Q: The target is a bacterial DUF192 domain-containing protein: MIITNSDRGTVLGEAIEVAVTAAQRVKGLLGRDCLADGQGLLFKGTSSLHTFFMQFPIDVVFMDKQGKVLKSARDVKPFKIVIAPFRSYYALELPVGSIDGSSTRVGDRVLFLEEDEPDSRIA

The starting binder is a nanobody, numbered sequentially along its chain: QVQLQESGGGLVQAGGSLRLSCAASGSISRKDIMTWYRQAPGKQREWVATMYGKKEIFYASSVEGRFTLSRDNAKNTVYLQMNSLKPEDTAVYYCNLQRRKDQYWGQGTQVTVSS

A model of the two together, with the target as the first chain:
Amino acid sequence: MIITNSDRGTVLGEAIEVAVTAAQRVKGLLGRDCLADGQGLLFKGTSSLHTFFMQFPIDVVFMDKQGKVLKSARDVKPFKIVIAPFRSYYALELPVGSIDGSSTRVGDRVLFLEEDEPDSRIA
Amino acid sequence: QVQLQESGGGLVQAGGSLRLSCAASGSISRKDIMTWYRQAPGKQREWVATMYGKKEIFYASSVEGRFTLSRDNAKNTVYLQMNSLKPEDTAVYYCNLQRRKDQYWGQGTQVTVSS
């Protein structure tokens, strides 16, 4: 999945994973050594985040259901809690520096671009 | 490498319609992000609409329901159909193609909507 900031004309990530299963949502980024540039993890139907037992810091972006940025948190160290703001629906975990590198600010419109899957028949 | 050329701008009365074209000098890939922006005098550039992949199309709330983004792959062209035009739609409209980290811009086409 590609996630872009349409208001800034920038890319937040080119290889964003979506936490789909309950196990993936609970696990998050636990057990990873890092996020590479362009990687990240997207949560839908969000709650607040914690970074307990993580091995590296992250940037976090909270958005409403329309993709409007509600809160951004830079350089969230391990062993922290980040409170989801009112009306938050999406939470996006990114490499440190992604918020600044994309010029992302509260109020910006973010788009979630899914690559078309090949036709399952023969594509 | 990719050159973009906008056309179809002009003067139109409020409530009228225009169709903008963005012709690319080469093939437009499904991985290309095609975007229209607009800029009115003295204002910041405003996002209008984005097309990605086979069927993903997004519109700014100010134009949703009035503007339609489409493409013709045989002509390497993206279209912006603008209906029910308002004076606040007056701007220079720019086409943008993003291919990975590279961005390509057209020269812009003027749209003027008279009251």
């Amino acid at each position: 999945m590609i996630i872009t900031n349409s208001d800034r004309g920038t890319v937040l990530g080119e290889a964003i994973e979506v936490a789909v299963t309950a196990a993936q949502r609970v696990k998050g980024l636990l057990g990873r050594d890092c996020l590479a540039d362009g990687q990240g993890l997207l949560f839908k139907g969000t709650s607040s985040l914690h970074t307990f037992f993580m091995q590296f810091p992250i940037d976090v972006v909270f958005m409403d259901k329309q993709g409007k940025v509600l809160k951004s948190a830079r350089d969230v160290k391990p062993f922290k809690i980040v409170i989801a703001p009112f009306r938050s629906y999406y939470a996006l975990e990114l490499p440190v520096g992604s918020i600044d590198g994309s010029s992302t600010r509260v109020g910006d419109r973010v788009l979630f671009l899914e690559e078309d899957e090949p036709d399952s028949r023969i594509a | 490498q990719v050159q973009l050329q906008e056309s179809g701008g002009g003067l139109v009365q409020a409530g009228g319609s225009l169709r903008l074209s963005c012709a690319a000098s080469g093939s437009i890939s499904r991985k290309d992000i095609m975007t229209w922006y607009r800029q009115a005098p003295g204002k910041q550039r405003e996002w209008v609409a984005t097309m990605y992949g086979k069927k993903e199309i997004f519109y700014a709330s100010s134009v949703e329901g009035r503007f339609t983004l489409s493409r013709d792959n045989a002509k390497n062209t993206v279209y912006l159909q603008m209906n029910s035009l308002k004076p606040e739609d007056t701007a220079v409209y720019y086409c943008n193609l993003q291919r990975r980290k590279d961005q390509y811009w057209g020269q812009g086409t003027q749209v003027t909507v008279s009251s």

A: All structures and binding outcomes here come from computation rather than experiment.

Q: Do Y52D and K54R together weaken the interaction between binder and target?

A: Yes, the predicted interaction is far weaker. In the parent sequence, CDR2's Tyr52 rests against the target's Ile2, Leu113 and Glu114, while Lys54 hydrogen-bonds to the backbone of target Asp116. The variant has no reliable pose. Trading an aromatic ring for a negative charge beside an acidic stretch may be costly, but the two substitutions cannot be separated.

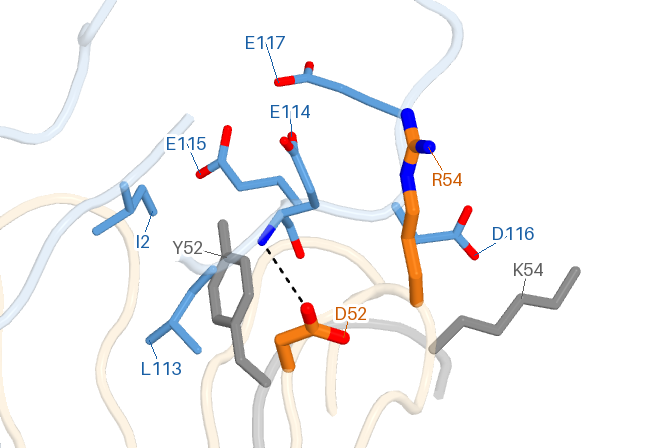
Y52D and K54R near target Ile2, Leu113 and Glu114 to Glu117, with old side chains gray, new ones orange and target residues blue. In every panel, a dashed line is a polar contact in that particular model; the text follows the consensus of the predictions, so the two can differ.

Q: Is the K54H, R100P variant an improvement over the parent sequence?

A: No, it is predicted to be a large step backward, with no dependable placement on the target. Histidine replaces the lysine that contacts target Asp116, and proline replaces a CDR3 arginine that only grazes target Glu14. Losing positive charge near acidic residues could matter, as could proline's restriction of the loop.

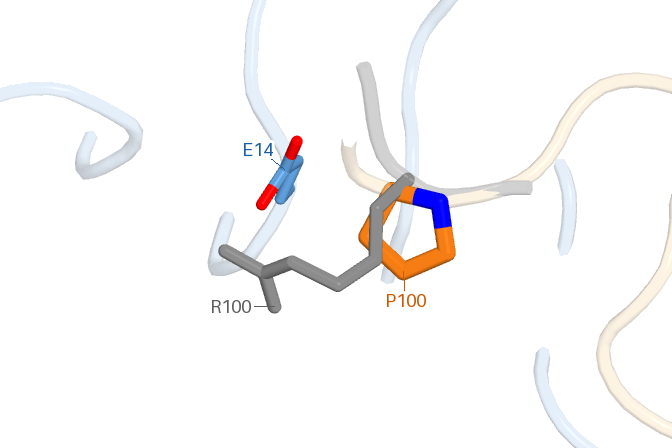
R100P near target Glu14, with the variant laid onto the parent's pose.

Q: What is the expected binding outcome of Q98L?

A: Likely comparable to the parent sequence. Gln98 in CDR3 just brushes the target's Gly9 and Val11, whereas leucine packs against Val11, a natural nonpolar pairing. The binder's Lys101 also gains a salt bridge to target Asp37. These contacts bring no clear advantage, so the starting sequence remains the parent.

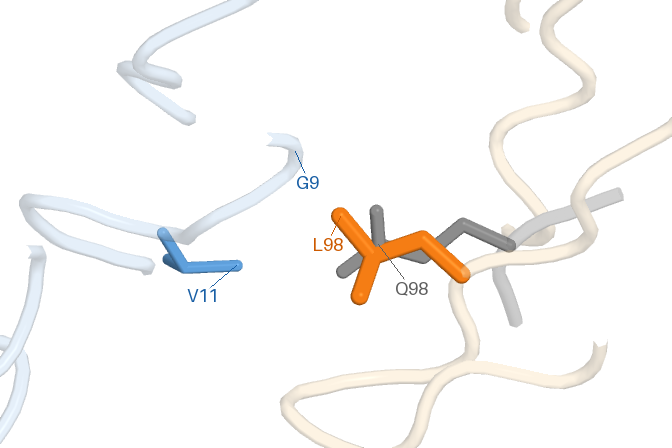
Q98L beside target Gly9 and Val11.

Q: Does combining K31R, Y52D and E56N raise, lower or preserve binding?

A: It lowers predicted binding, and the pose shifts. The binder's Asp52 hydrogen-bonds to the backbone of target Glu114, but loses tyrosine's contact with Ile2 and sits close to Glu114's like charge. Asn56 gives up glutamate's packing and backbone hydrogen bond at target Leu113 and Glu114, and Arg31 in CDR1 remains peripheral.

The binder's Arg30, Ile33 and Tyr37 gain contacts, while Lys54 and Gln103 lose their hydrogen bonds to the target backbone. Repulsion at Asp52 may contribute, though no substitution is isolated.

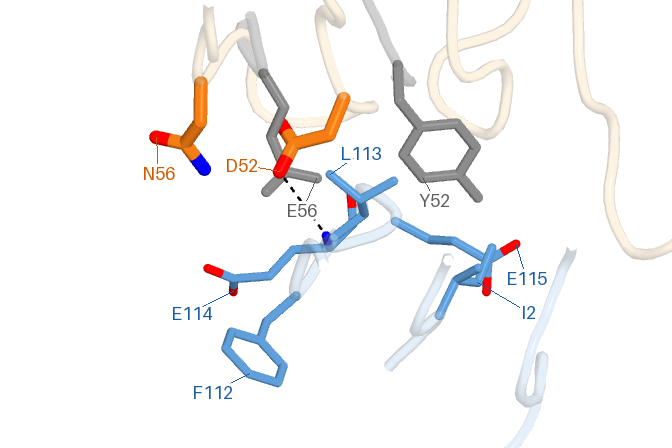
Y52D and E56N with target Ile2 and Phe112 to Glu115.

Q: Does F58W strengthen the binder's hold on the target?

A: No, predicted binding gets much weaker. Phe58 in CDR2 lies on Leu111 and Leu113, two nonpolar side chains of a target strand. Tryptophan is also aromatic, yet the variant finds no convincing pose. Its larger ring system may not fit there.

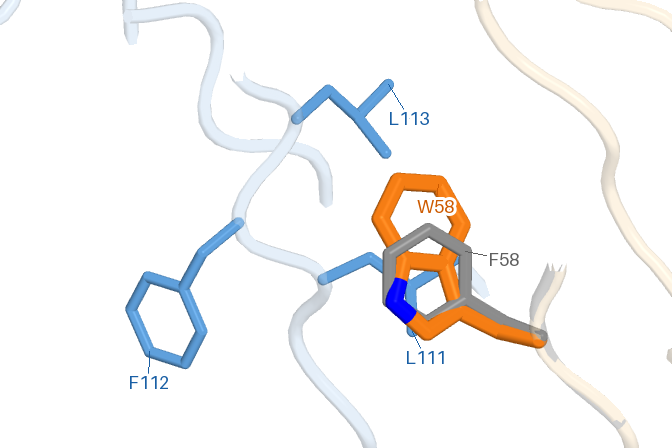
F58W by target Leu111, Phe112 and Leu113, with the variant laid onto the parent's pose.

Q: Is it fair to say that the E56I variant outperforms the parent sequence?

A: No, it is predicted to underperform by a wide margin, and its pose is uncertain. Glu56 in CDR2 packs against target Leu113 and Glu114 and hydrogen-bonds to the Glu114 backbone. Isoleucine's branched, nonpolar side chain cannot form hydrogen bonds, which suggests that this position needs a polar group.

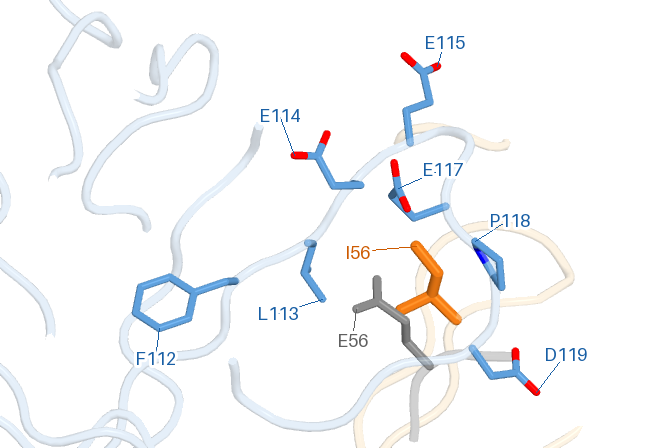
E56I with nearby target residues, including Leu113, Glu114 and Glu115.

Q: Does E56N on its own weaken the interaction?

A: No, the modelled interaction tightens, and this variant becomes the parent sequence. Like glutamate, Asn56 packs on target Leu113 and Glu114 and bonds to the Glu114 backbone. The likely benefit is keeping a polar group while removing negative charge beside an acidic loop. The earlier setback with K31R and Y52D shows how companions can mask a useful substitution.

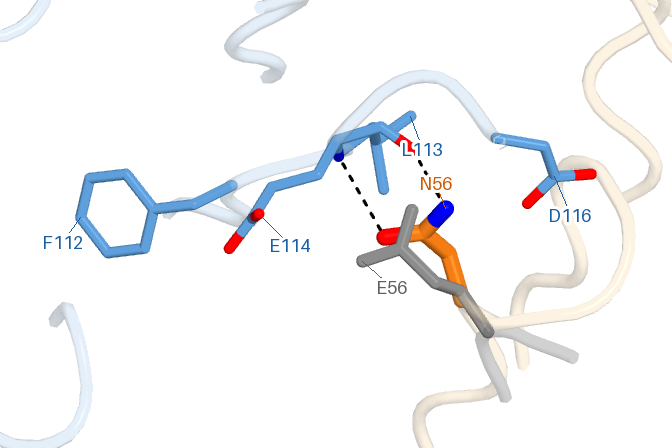
E56N beside target Phe112, Leu113, Glu114 and Asp116.

Q: Is the R30S variant an improvement over this parent sequence?

A: No, it is on par in the predictions and is not kept. Arginine and serine at this CDR1 position both make only glancing contact with target Asp116, so the long, charged side chain seems to add little.

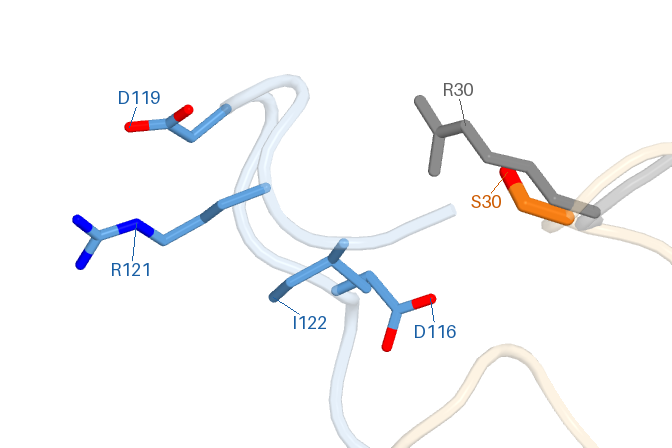
R30S near target Asp116, Asp119, Arg121 and Ile122.

Q: What binding outcome is expected from G53S with Y59V?

A: Likely impaired relative to the parent sequence. Both CDR2 positions stay at the fringe, 53 near target Asp116 and now Glu114, and 59 near target Arg109. However, the binder's Lys54 loses its packing and backbone hydrogen bond with Asp116. Replacing the adjacent glycine may reshape the loop, although Y59V could also contribute.

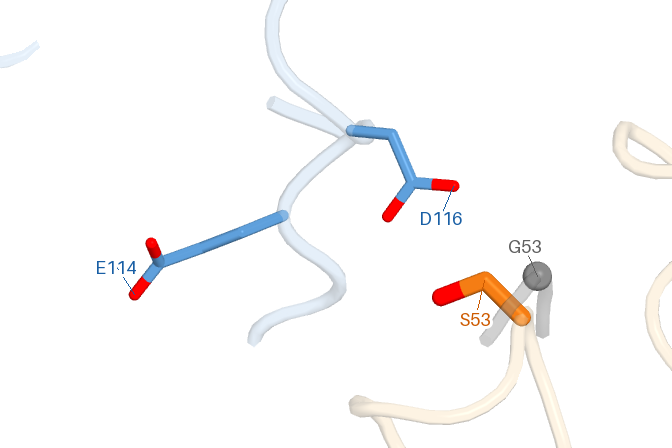
G53S near target Glu114 and Asp116.

Q: Does F58T raise, lower or preserve binding?

A: It lowers predicted binding sharply. Where phenylalanine covers the target's Leu111 and Leu113, threonine scarcely reaches Leu111 and loses Leu113. A small, polar side chain probably leaves this hydrophobic patch poorly covered.

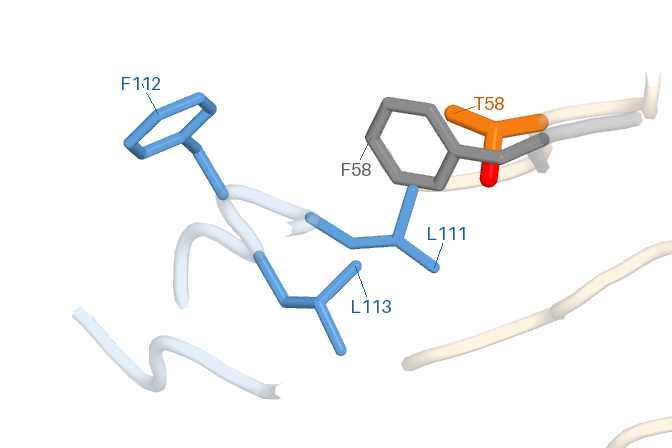
F58T facing target Leu111, Phe112 and Leu113.

Q: Do R30W, Y52N and Y59N together strengthen the binder's hold?

A: No, computed binding becomes far weaker, with no trustworthy pose. The binder's Arg30 and Tyr59 have little target contact in the parent sequence, whereas Tyr52 lies against target Ile2, Leu113, Glu114 and Glu115. Losing that ring is a plausible cause, even with an uncharged replacement, but the other substitutions may share responsibility.

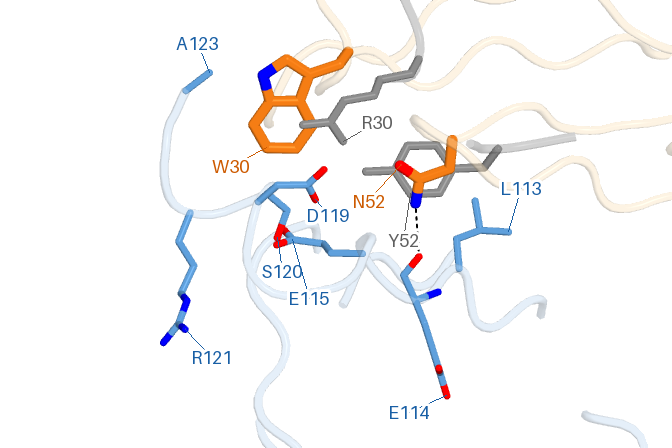
Y52N and R30W with target Leu113 to Glu115, Asp119 to Arg121 and Ala123.

Q: Would the F58S variant outperform the parent sequence?

A: No, it is expected to underperform. Ser58 keeps contact with target Leu111 but loses Leu113. The contacts do not fully explain why serine costs less than threonine. With both smaller residues and the larger tryptophan faring worse, phenylalanine appears well matched to the leucine pair.

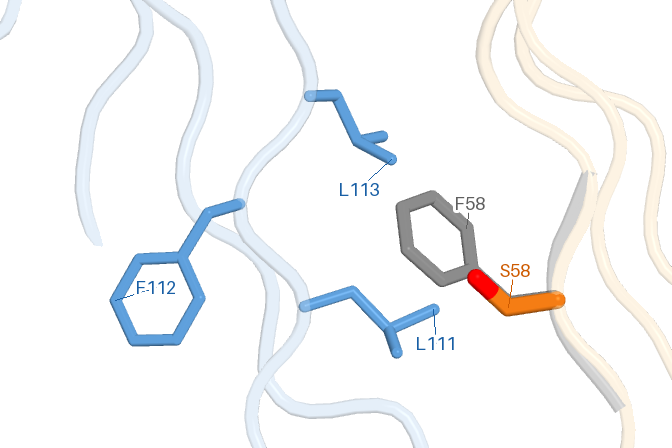
F58S facing target Leu111, Phe112 and Leu113.

Q: Do I33S, Y52R and G53L together weaken the interaction?

A: Yes, they are predicted to weaken it greatly, leaving no reliable pose. Ile33 in CDR1 and Tyr52 both pack on the target's Ile2 and Leu113, and serine and arginine make that surface much more polar. Leucine also adds bulk at binder position 53, near target Asp116. Any of these could contribute, and a positive charge at 52 does not rescue the combination.

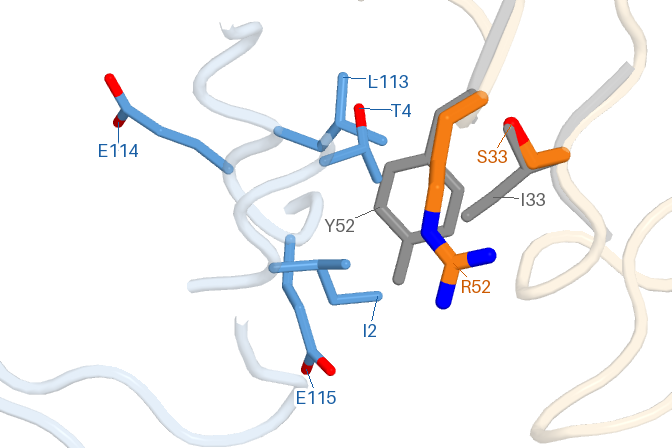
Y52R and I33S near target Ile2, Thr4 and Leu113 to Glu115, with the variant laid onto the parent's pose.

Q: Is the N56Q, Q98L, Q103N variant an improvement over the parent sequence?

A: Yes, it is a predicted improvement and becomes the new parent sequence. Gln56, another neutral amide, retains the packing on target Leu113 and Glu114 and the bond to the Glu114 backbone. In CDR3, Leu98 turns a light touch on target Val11 into packing, and Asn103 keeps glutamine's hydrogen bond to the backbone of target Gly9.

The binder's framework Tyr37 also gains a hydrogen bond to the backbone of target Ser6, perhaps reflecting a closer fit. Q98L alone made little difference in the starting sequence, so the credit stays with the combination.

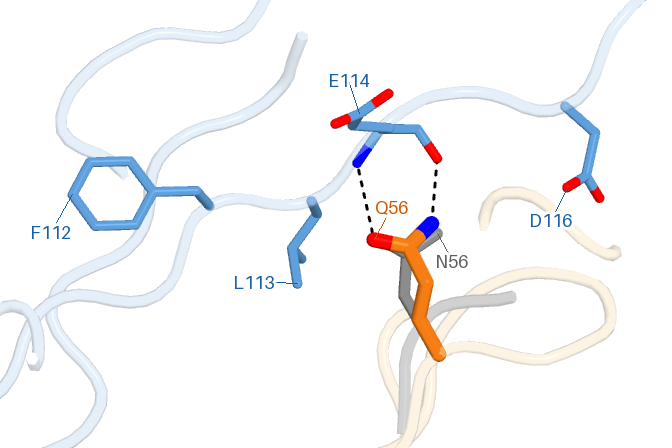
N56Q beside target Phe112, Leu113, Glu114 and Asp116.

Q: What is the expected outcome of K101R with D102T?

A: Binding is likely improved, and both substitutions pass into the parent sequence. Lys101 in CDR3 forms a salt bridge with target Asp37, whereas arginine pairs with target Glu14 and also packs on Val11. Its longer side chain and flat, charged tip may suit that double role. Neither aspartate nor threonine at 102 contacts the target steadily, but removing a negative charge near an acidic surface could help too.

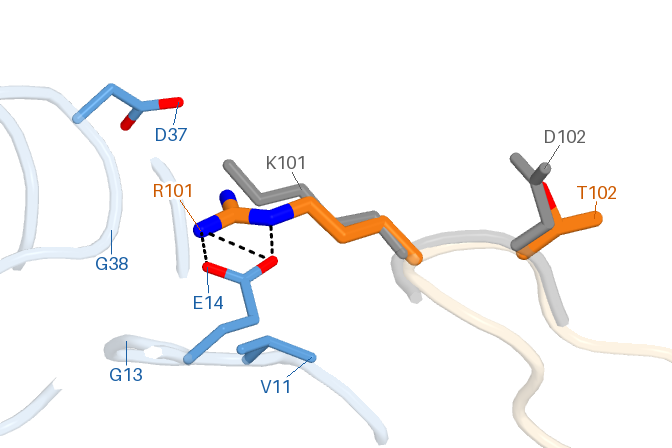
K101R and D102T with target Val11, Gly13, Glu14, Asp37 and Gly38.

Q: In this parent sequence, do Y52D and K54R raise, lower or preserve binding?

A: They lower predicted binding greatly, as they do in the starting sequence. Here the binder's Arg54 exchanges lysine's bond to target Asp116 for packing on Glu114 and Glu115, a bond to the Glu115 backbone and a salt bridge with Glu117. The binder's Asp52 and Gly53 hydrogen-bond to the target's Glu114 backbone, and Arg30 packs on target Asp116.

However, position 52 no longer reaches target Ile2, and Gln56 loses its packing and hydrogen bond at Glu114. The new polar contacts apparently cannot make up for these losses.

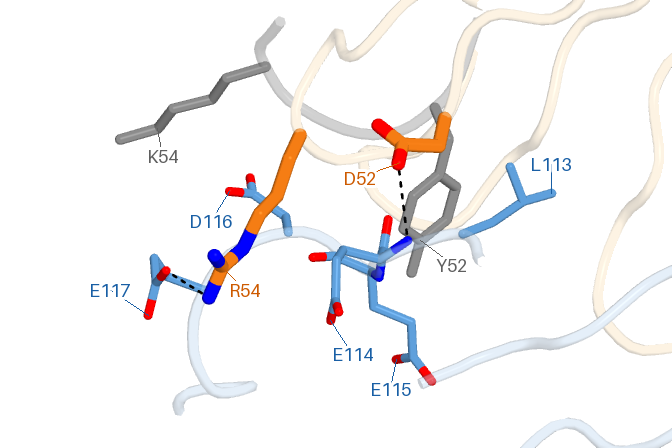
K54R and Y52D near target Leu113 to Glu117, with the parent binder laid onto the new pose.

Q: Which design is best overall?

A: The one carrying E56Q, Q98L, K101R, D102T and Q103N relative to the start. It has a confidently modelled interface and is predicted to bind far better than the starting nanobody.

Its sequence is: QVQLQESGGGLVQAGGSLRLSCAASGSISRKDIMTWYRQAPGKQREWVATMYGKKQIFYASSVEGRFTLSRDNAKNTVYLQMNSLKPEDTAVYYCNLLRRRTNYWGQGTQVTVSS

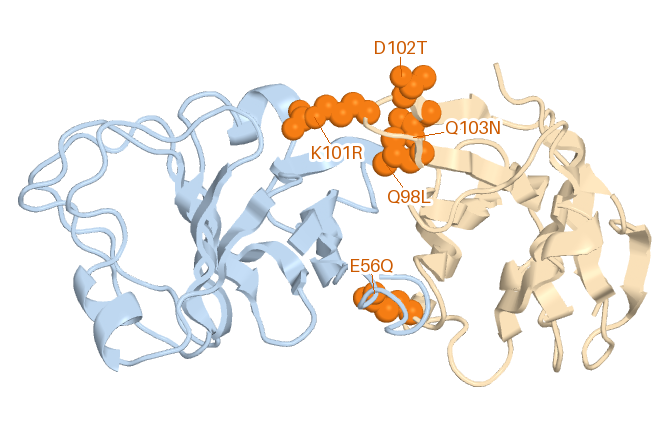
The whole final complex, with the target pale blue, the binder pale orange and side chains that differ from the start as orange spheres.

Q: What does this target want from a binder?

A: The predictions favor nonpolar and aromatic cover for the target's Ile2, Leu111 and Leu113, supplied by the binder's Ile33, Trp47, Thr50, Tyr52 and Phe58. Phenylalanine beats every alternative tried at 58. Every variant lacking Tyr52 fares worse, although each carries other substitutions, and Trp47 and Thr50 are untested.

Along the target's acidic loop, the predictions favor a neutral amide at binder position 56 to meet the Glu114 backbone, with Gly53 retained and Lys54 bonding to the Asp116 backbone. Elsewhere, the best design places Leu98 and Arg101 on target Val11, pairs Arg101 with Glu14 and leaves position 102 uncharged. Its Asn103 and Tyr37 bond to the target backbone at Gly9 and Ser6, respectively.

The predictions argue against enlarging or shrinking Phe58, putting isoleucine at 56, placing negative charge beside target Glu114, and giving up established packing for extra polar contacts.